The starting design was an 82-residue minibinder that laid its third and fourth helices, and the loop between them, against a largely helical face of its target, phage tail assembly chaperone G from Eubacteriales. All structures and binding effects described here came from computation, not from experiment.

Target sequence, possibly one domain of the protein: MKIKLNIDNKEKIFYLKKVKGSLYRRFLEIQQILIDSENSEKGYGLEHFDMMVTFICQAFNNQFTENELLDDIGADEITLKFYEIAKFVSDKTAEGMKRISKN

Starting binder: SPLQEAFVRAIVEGDEGEARRLARRLASTESDAEELLRRAQRLLKHIARYFDDVERAVDVGLIFFPRLYENFTPEMARAAAQ

Folding the sequences together gives this model.
């Protein structure tokens, strides 16, 4: 998994290679929060977007700041990238669980 | 599950009739089916807005929907109806 950002007029490429336990735990927390937001009193809003931004930075080991991310890519691209990373994290974890449950 | 996959696909594709029919198979009561459909539509249509490719939207939806379904209870459905 990679992300390409323009930082200081230079194109840089960052990689997500290893899904650490802390990243997986955060994914599970955000997954539950997004599902809970379907309750009528809150819905989707700014706080969910900010969580996505922070999660993207965490996924790439904070090699870029939230401002560097926000200054380069569009708001819809933030949400898209979040869902792409979520799928990557889920797929990597599901592969391990499938092997255990196969017996 | 195949039933959950069909439900997610129906919502992403915008097939309301199929989605409503499958919600009735996934839930125990008509009230629960209506609430499940409402919650799933909010989640999956939000996801689908960001993808041009239906298959990508379904793939991502299948990461989130099973968790929503596992958390779904008669108490949550009743509270949301109030």
């Amino acid at each position: 998994m990679k992300i390409k950002l323009n930082i200081d007029n230079k194109e840089k490429i960052f990689y997500l290679k290893k899904v650490k336990g802390s990243l997986y735990r955060r994914f599970l927390e955000i997954q539950q929060i997004l599902i809970d937001s379907e309750n009528s009193e809150k819905g989707y809003g700014l706080e969910h977007f900010d969580m996505m931004v922070t999660f993207i930075c965490q996924a790439f080991n904070n090699q870029f700041t939230e401002n560097e991310l926000l200054d380069d890519i569009g708001a819809d691209e933030i949400t898209l990238k979040f869902y792409e990373i979520a799928k990557f994290v889920s797929d990597k974890t599901a592969e391990g669980m499938k092997r255990i449950s196969k017996n | 599950s195949p039933l959950q996959e069909a439900f997610v696909r129906a919502i992403v594709e915008g097939d309301e009739g199929e989605a409503r029919r499958l919600a009735r198979r996934l839930a125990s009561t008509e009230s629960d089916a209506e609430e499940l459909l409402r919650r799933a539509q909010r989640l999956l249509k939000h996801i689908a807005r960001y993808f041009d490719d239906v298959e990508r939207a379904v793939d991502v939806g299948l990461i989130f929907f099973p968790r929503l379904y596992e958390n779904f209870t008669p108490e949550m459905a009743r509270a949301a109806a109030q």

At the center of the interface, the binder's H46, I47, F51, V60 and F64 gathered around target Y83. On one side, binder R67, L68 and N71 met the target helix carrying Q31, Q32 and I35, while binder R39, R42 and L43 approached target E38. On the other, binder Y50 lay against target D76 and T79, and binder R56 formed a salt bridge with target E84. Replacements below always refer to the binder, and each variant was built on, and compared with, the best design so far.

The first variant was R39→V/I63→T/R67→Y. R39 had rested against target E38. I63 had packed on target K87 and S90 and made a backbone hydrogen bond to Q31, while R67 had touched target Q31 and I35 and hydrogen-bonded to Q32. Predicted binding fell sharply, and the complex could not be modelled reliably. Threonine offers less nonpolar surface than isoleucine, and tyrosine lacks arginine's flexible reach, but the loss could not be assigned to one replacement.

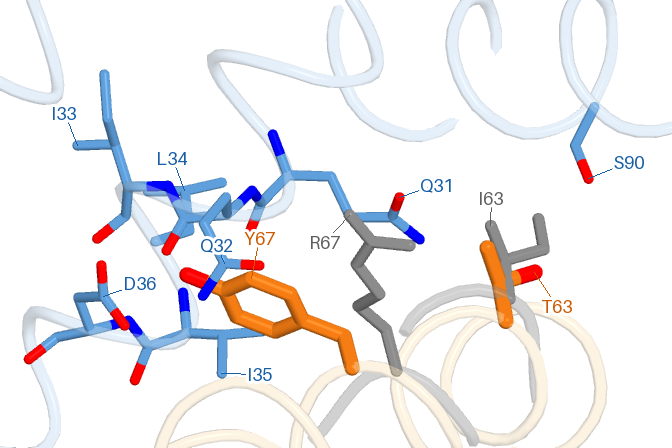
R67→Y and I63→T near target Q31, Q32, I35 and S90, overlaid on the earlier pose, with old side chains gray, new ones orange and target residues blue. Here and below, any dashes link polar atoms that lie close in one sampled model; the text counts only contacts that most of the models share.

L43→R/V60→R/L68→I changed nonpolar residues that had touched target E38, Y83 and I35, respectively. Together they were predicted to diminish binding greatly, leaving the binder's placement uncertain. One plausible cause was R60, a long, charged side chain where a compact valine had fitted against the target's tyrosine ring.

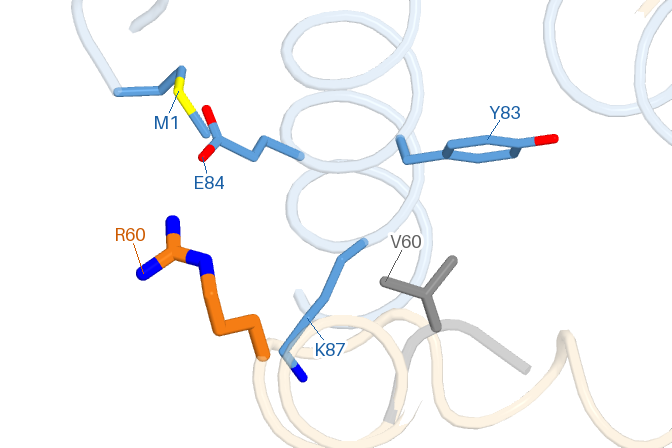
V60→R beside target Y83, E84 and K87, superimposed on the earlier pose.

In Y50→F/F64→L, the tyrosine had lain on target D76 and T79, and the phenylalanine among target Q31, Y83 and A86. Predicted affinity dropped steeply, and no dependable pose emerged. Though both replacements look conservative, one removed a hydroxyl near polar target residues and the other removed a central aromatic ring; either could have mattered.

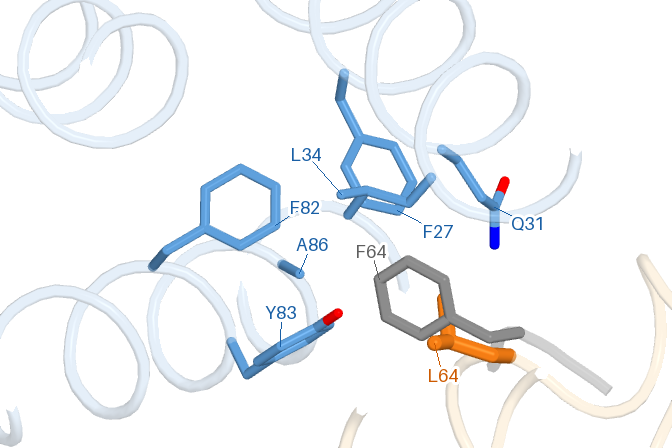
F64→L among target F27, Q31, L34, F82, Y83 and A86.

H46→V stood alone. The histidine had packed against target Y44 and Y83 and hydrogen-bonded to Y83. This single replacement was predicted to weaken binding severely, with no trustworthy arrangement of the chains. Valine is short, nonpolar and branched close to the backbone, so it probably could neither reach across to the tyrosines nor offer a polar contact.

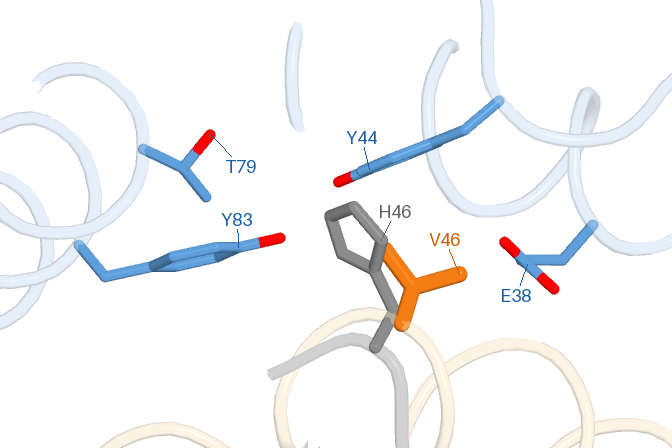
H46→V with target E38, Y44, T79 and Y83.

The same histidine changed in H46→T/L68→F/N71→S, along with the leucine on target I35 and the asparagine that hydrogen-bonded to target Q32. Predicted binding was reduced, and the pose was again unresolved. Threonine has much the same shape as valine, so its hydroxyl may not have made up for its short reach, though the accompanying replacements clouded that reading.

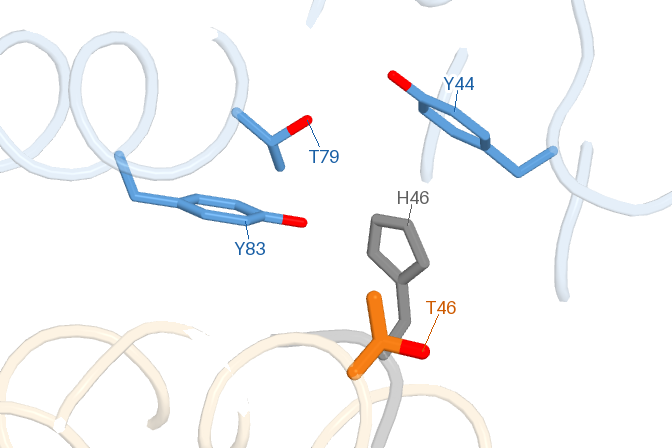
H46→T near target Y44, T79 and Y83.

Y50→W/R56→E/R67→F enlarged the ring lying on target D76 and T79, reversed the charge paired with target E84, and replaced the arginine along target Q31, Q32 and I35. The result was a large fall in predicted affinity, without a credible model of the complex. Phenylalanine cannot supply arginine's side-chain hydrogen bonds, which offered one possible explanation. The starting design remained the best so far.

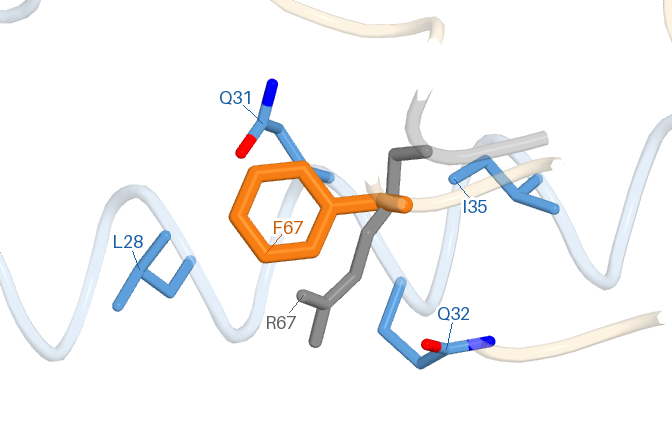
R67→F facing target L28, Q31, Q32 and I35.

Next came H46→R/P74→D, replacing the histidine at target Y44 and Y83 and a proline with no persistent target contact. Predicted binding improved, and this became the best design so far. R46 still packed on target Y44 and formed a salt bridge with E38, while binder Y50 gained contact with target Y83. Arginine evidently had the reach that valine and threonine lacked. D74 made no lasting contact, but it may have affected the binder's own helix, so the credit could not be divided.

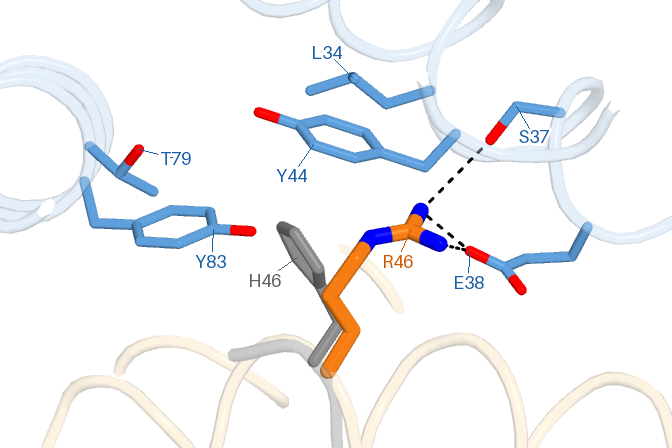
H46→R with target E38, Y44, Y83 and their neighbors.

L43→I/R46→H/R56→E altered the leucine on target E38, restored histidine in place of the arginine at target E38 and Y44, and reversed the charge facing target E84. The combination was predicted to boost binding and was carried forward, along with D74. I43 packed on target L34 and I35, a natural setting for a nonpolar side chain, and H46 regained its hydrogen bond to target Y83. Binder Y50 reached target L80, V60 reached target K87, and R67 hydrogen-bonded to the backbone of target L28. E56 had no stable partner, so the salt bridge to target E84 appeared dispensable.

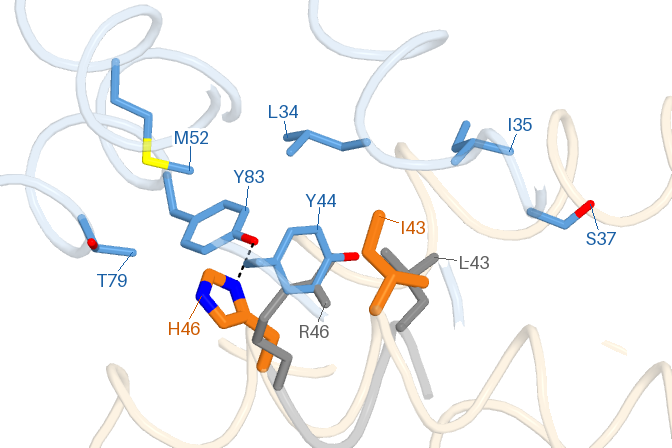
R46→H and L43→I near target L34, I35, Y44 and Y83.

In I43→M/F51→R/V60→F, the isoleucine had touched target L34 and I35, the phenylalanine target L80 and Y83, and the valine target Y83 and K87. Predicted binding was much reduced, and the binder found no well-defined position. A charge at 51 and a bulky ring at 60 could each have disturbed the close packing around target Y83.

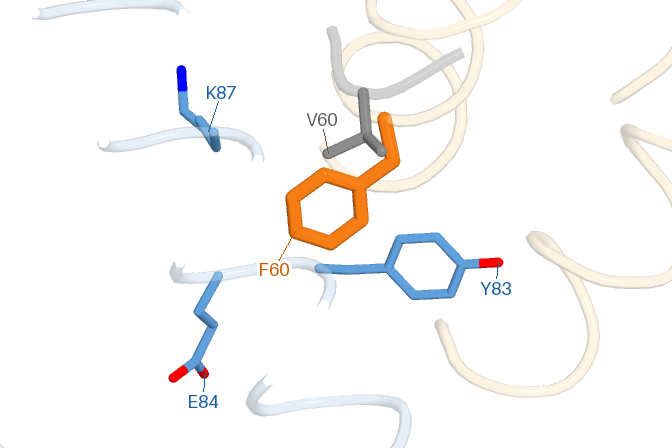
V60→F beside target Y83, E84 and K87.

R46 returned as the single replacement H46→R, again displacing the histidine that bonded to target Y83 and packed on Y44. Predicted binding was essentially unchanged, and histidine was retained. The arginine paired with target E38 and kept contact with Y44, while binder I43 also touched target E38. The two polar arrangements seemed about equivalent, which suggested that the earlier gain owed something to P74→D or to the different surrounding sequence.

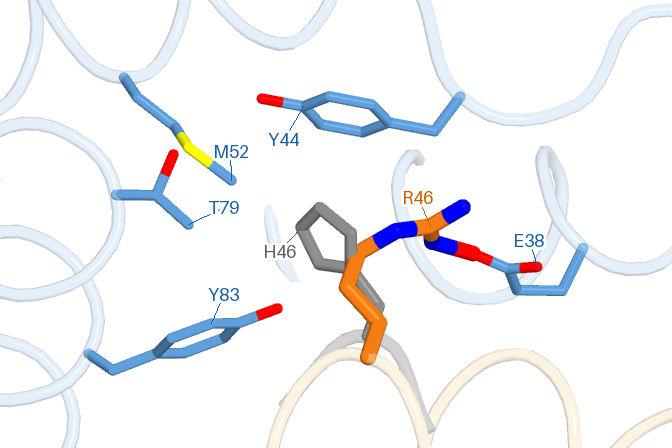
H46→R among target E38, Y44, M52, T79 and Y83.

R39→H/F64→W replaced an arginine that by now had no consistent target contact, and the phenylalanine on target Q31, L34 and Y83. Predicted affinity fell a long way. Yet H39 hydrogen-bonded to target N39, W64 added target F82 to the old ring's partners, and binder R38 formed a salt bridge with target E41. Binder N71 lost its hydrogen bond to target Q32, but the contacts did not readily explain so large a decline.

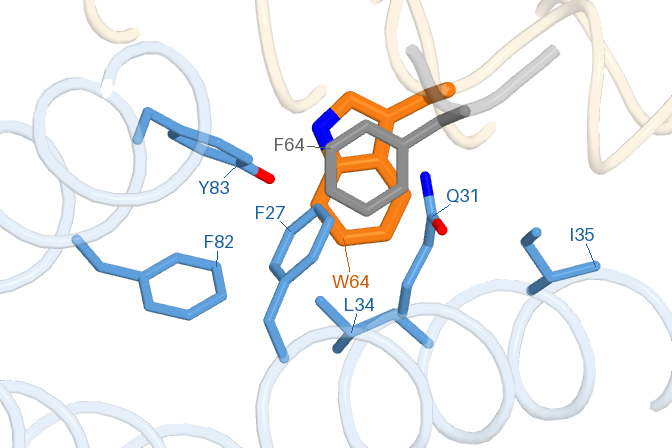
F64→W with target F27, Q31, L34, I35, F82 and Y83.

Y50→K/F51→N/F64→I removed the aromatic rings that had covered target D76, T79 and L80, target L80 and Y83, and target Q31, L34 and Y83, respectively. This was predicted to diminish binding heavily, and the modelled pose was unreliable. Losing so much broad packing surface probably left the center of the interface poorly covered.

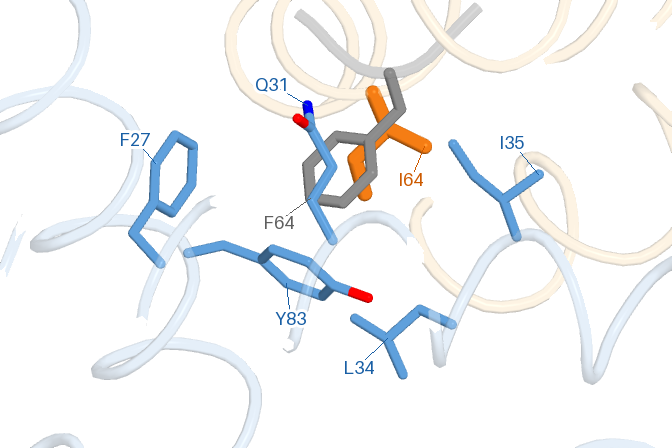
F64→I near target F27, Q31, L34, I35 and Y83.

F64→W was then made by itself, at the ring touching target Q31, L34 and Y83. Predicted affinity rose markedly, giving a new best design so far. The tryptophan packed against target F27, Q31, I35, F82, Y83 and A86, although binder L68 lost its contact with target I35. The larger ring system apparently filled the mostly nonpolar hollow between the target helices more completely. In hindsight, R39→H, alone or through its interplay with the tryptophan, was the likely liability in the earlier pair.

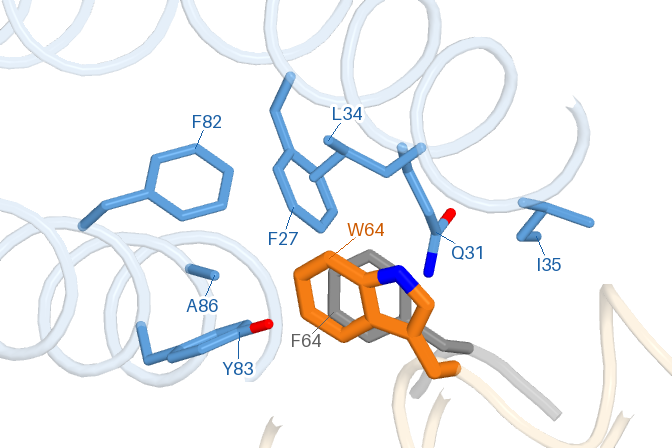
F64→W amid target F27, Q31, I35, F82, Y83 and A86.

H46→R/N71→Q changed the residues hydrogen-bonded to target Y83 and Q32, respectively. Predicted binding stayed about level, so neither replacement was kept. R46 once more engaged target E38 and Y44, and the longer Q71 hydrogen-bonded to target D36. Each position seemed to have traded one polar partner for another of similar value.

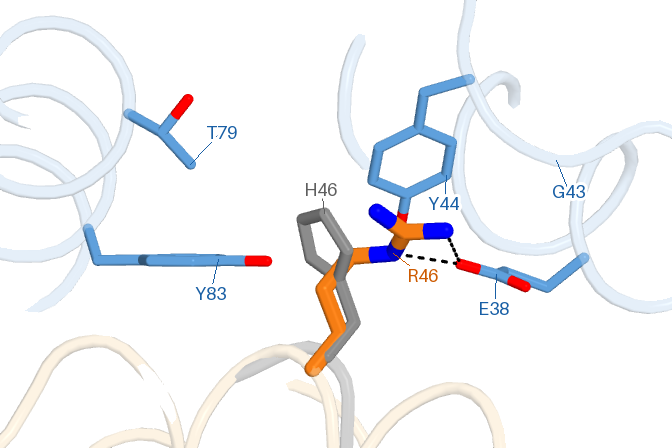
H46→R beside target E38, G43, Y44, T79 and Y83.

W64→Y/R67→I replaced the tryptophan in the hollow and the arginine that hydrogen-bonded to target Q31, Q32 and the L28 backbone while packing on I35. A major loss of binding was predicted, with no convincing pose. Tyrosine would fill less of the hollow and bring a hydroxyl into it, and isoleucine could make none of arginine's side-chain hydrogen bonds; their separate costs were unknown.

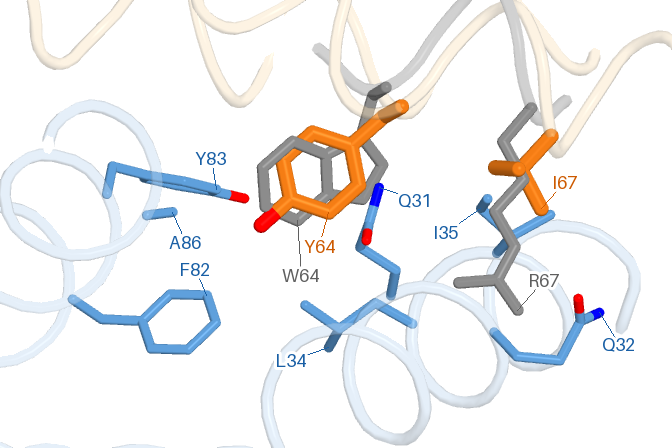
W64→Y and R67→I near target Q31, Q32, I35, F82 and Y83.

In G17→A/P66→R/N71→Q, only the asparagine had a regular target partner, Q32. Predicted binding was improved, and all three replacements were carried forward. Q71 kept the hydrogen bond to target Q32, while A17 and R66 made no sustained target contact. Binder R67 gained packing on target L28 and R38 on target E41, whereas I63 lost a contact with target F27. Glycine and proline are both poor helix formers, so replacing them may have steadied the binder, but no replacement here was tested alone.

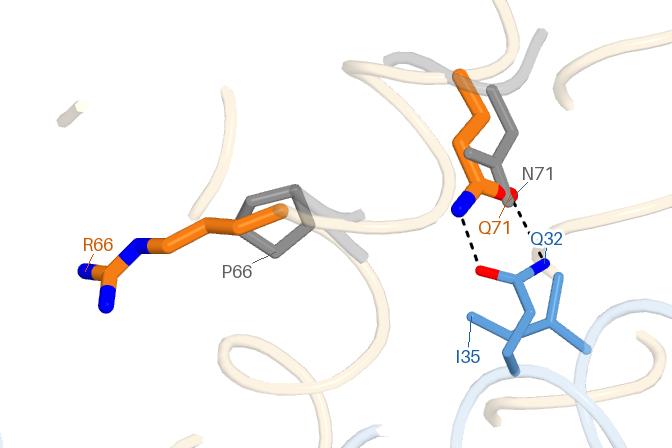
N71→Q and P66→R with target Q32 and I35.

I43→V trimmed a methyl group from the side chain lying on target I35 and E38. Predicted affinity hardly moved, and isoleucine stayed. V43 kept only the contact with target E38; elsewhere, binder R39 hydrogen-bonded to target N39 and Y50 lost contact with target Y83. Position 43 appeared to tolerate a somewhat smaller nonpolar residue.

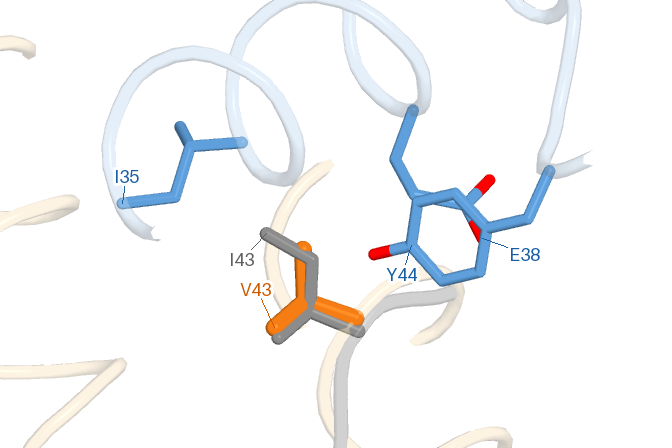
I43→V near target I35, E38 and Y44.

I63→N/W64→L changed the isoleucine on target K87 and S90, whose backbone bonded to target Q31, and its neighbor in the hollow. Predicted binding was drastically reduced, and the chains could not be placed with confidence. Leucine probably underfilled the hollow, and asparagine made the adjoining surface polar. As with threonine earlier, the cost at 63 was not isolated.

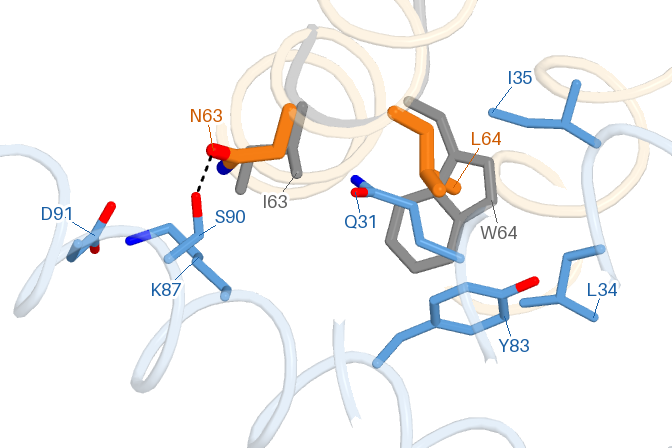
W64→L and I63→N with target Q31, I35, Y83, K87 and S90.

R38→S/R42→E/R67→K replaced arginines throughout. R38 had formed a salt bridge with target E41, R42 had bonded to both the side chain and backbone of target E38, and R67 had spanned target L28, Q31, Q32 and I35. Predicted affinity fell greatly, and the pose became uncertain. Removing one positive charge and reversing another beside the target's glutamates was probably unfavorable. Lysine preserved the charge at 67, but it lacks arginine's flat guanidinium group, which can bond to several partners at once.

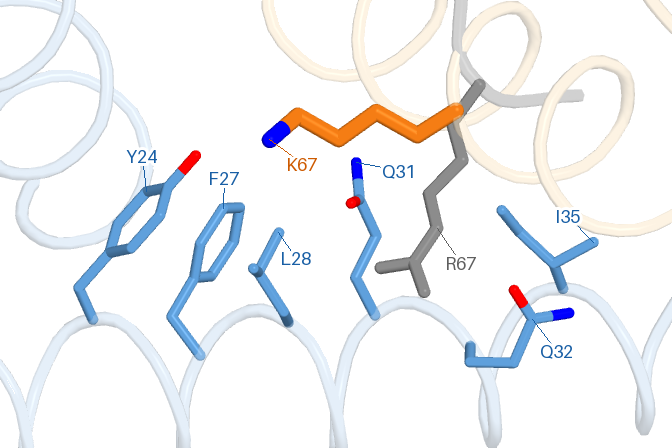
R67→K near target L28, Q31, Q32 and I35, placed on the earlier pose.

The best design overall carried G17→A/L43→I/R56→E/F64→W/P66→R/N71→Q/P74→D. Its predicted binding was far better than that of the starting design, and its interface was modelled with confidence.

Final binder: SPLQEAFVRAIVEGDEAEARRLARRLASTESDAEELLRRAQRILKHIARYFDDVEEAVDVGLIWFRRLYEQFTDEMARAAAQ

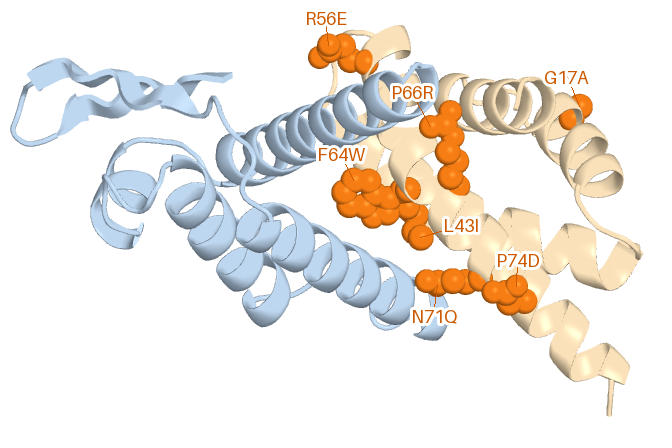
The whole final complex, with the target pale blue, the binder pale orange and side chains that differ from the start shown as orange spheres.

For this target, the predictions favored above all a tryptophan at binder position 64, filling the hollow lined by target F27, Q31, I35, F82, Y83 and A86. They also favored a long or ring-shaped polar residue at 46, either histidine bonding to target Y83 or arginine pairing with target E38, with both touching Y44. Around these, the best models kept aromatic Y50 and F51 over target L80 and Y83, compact nonpolar I47, V60 and I63 along target Y83, K87 and S90, and isoleucine or valine at 43. At the polar rim they kept R67 along target L28, Q31 and Q32, an amide at 71, and R38 and R42 facing target E38 and E41. The salt bridge to target E84 was not required, and replacing glycine and proline in the binder's helices accompanied predicted gains.

The predictions argued most directly against a short, branched residue at 46. They also cautioned against histidine at 39, smaller side chains at 64, bulky ones at 60, polar ones at 51 or 63, a negative charge at 42, and replacing Y50 or R67, although those warnings all came from variants with more than one replacement.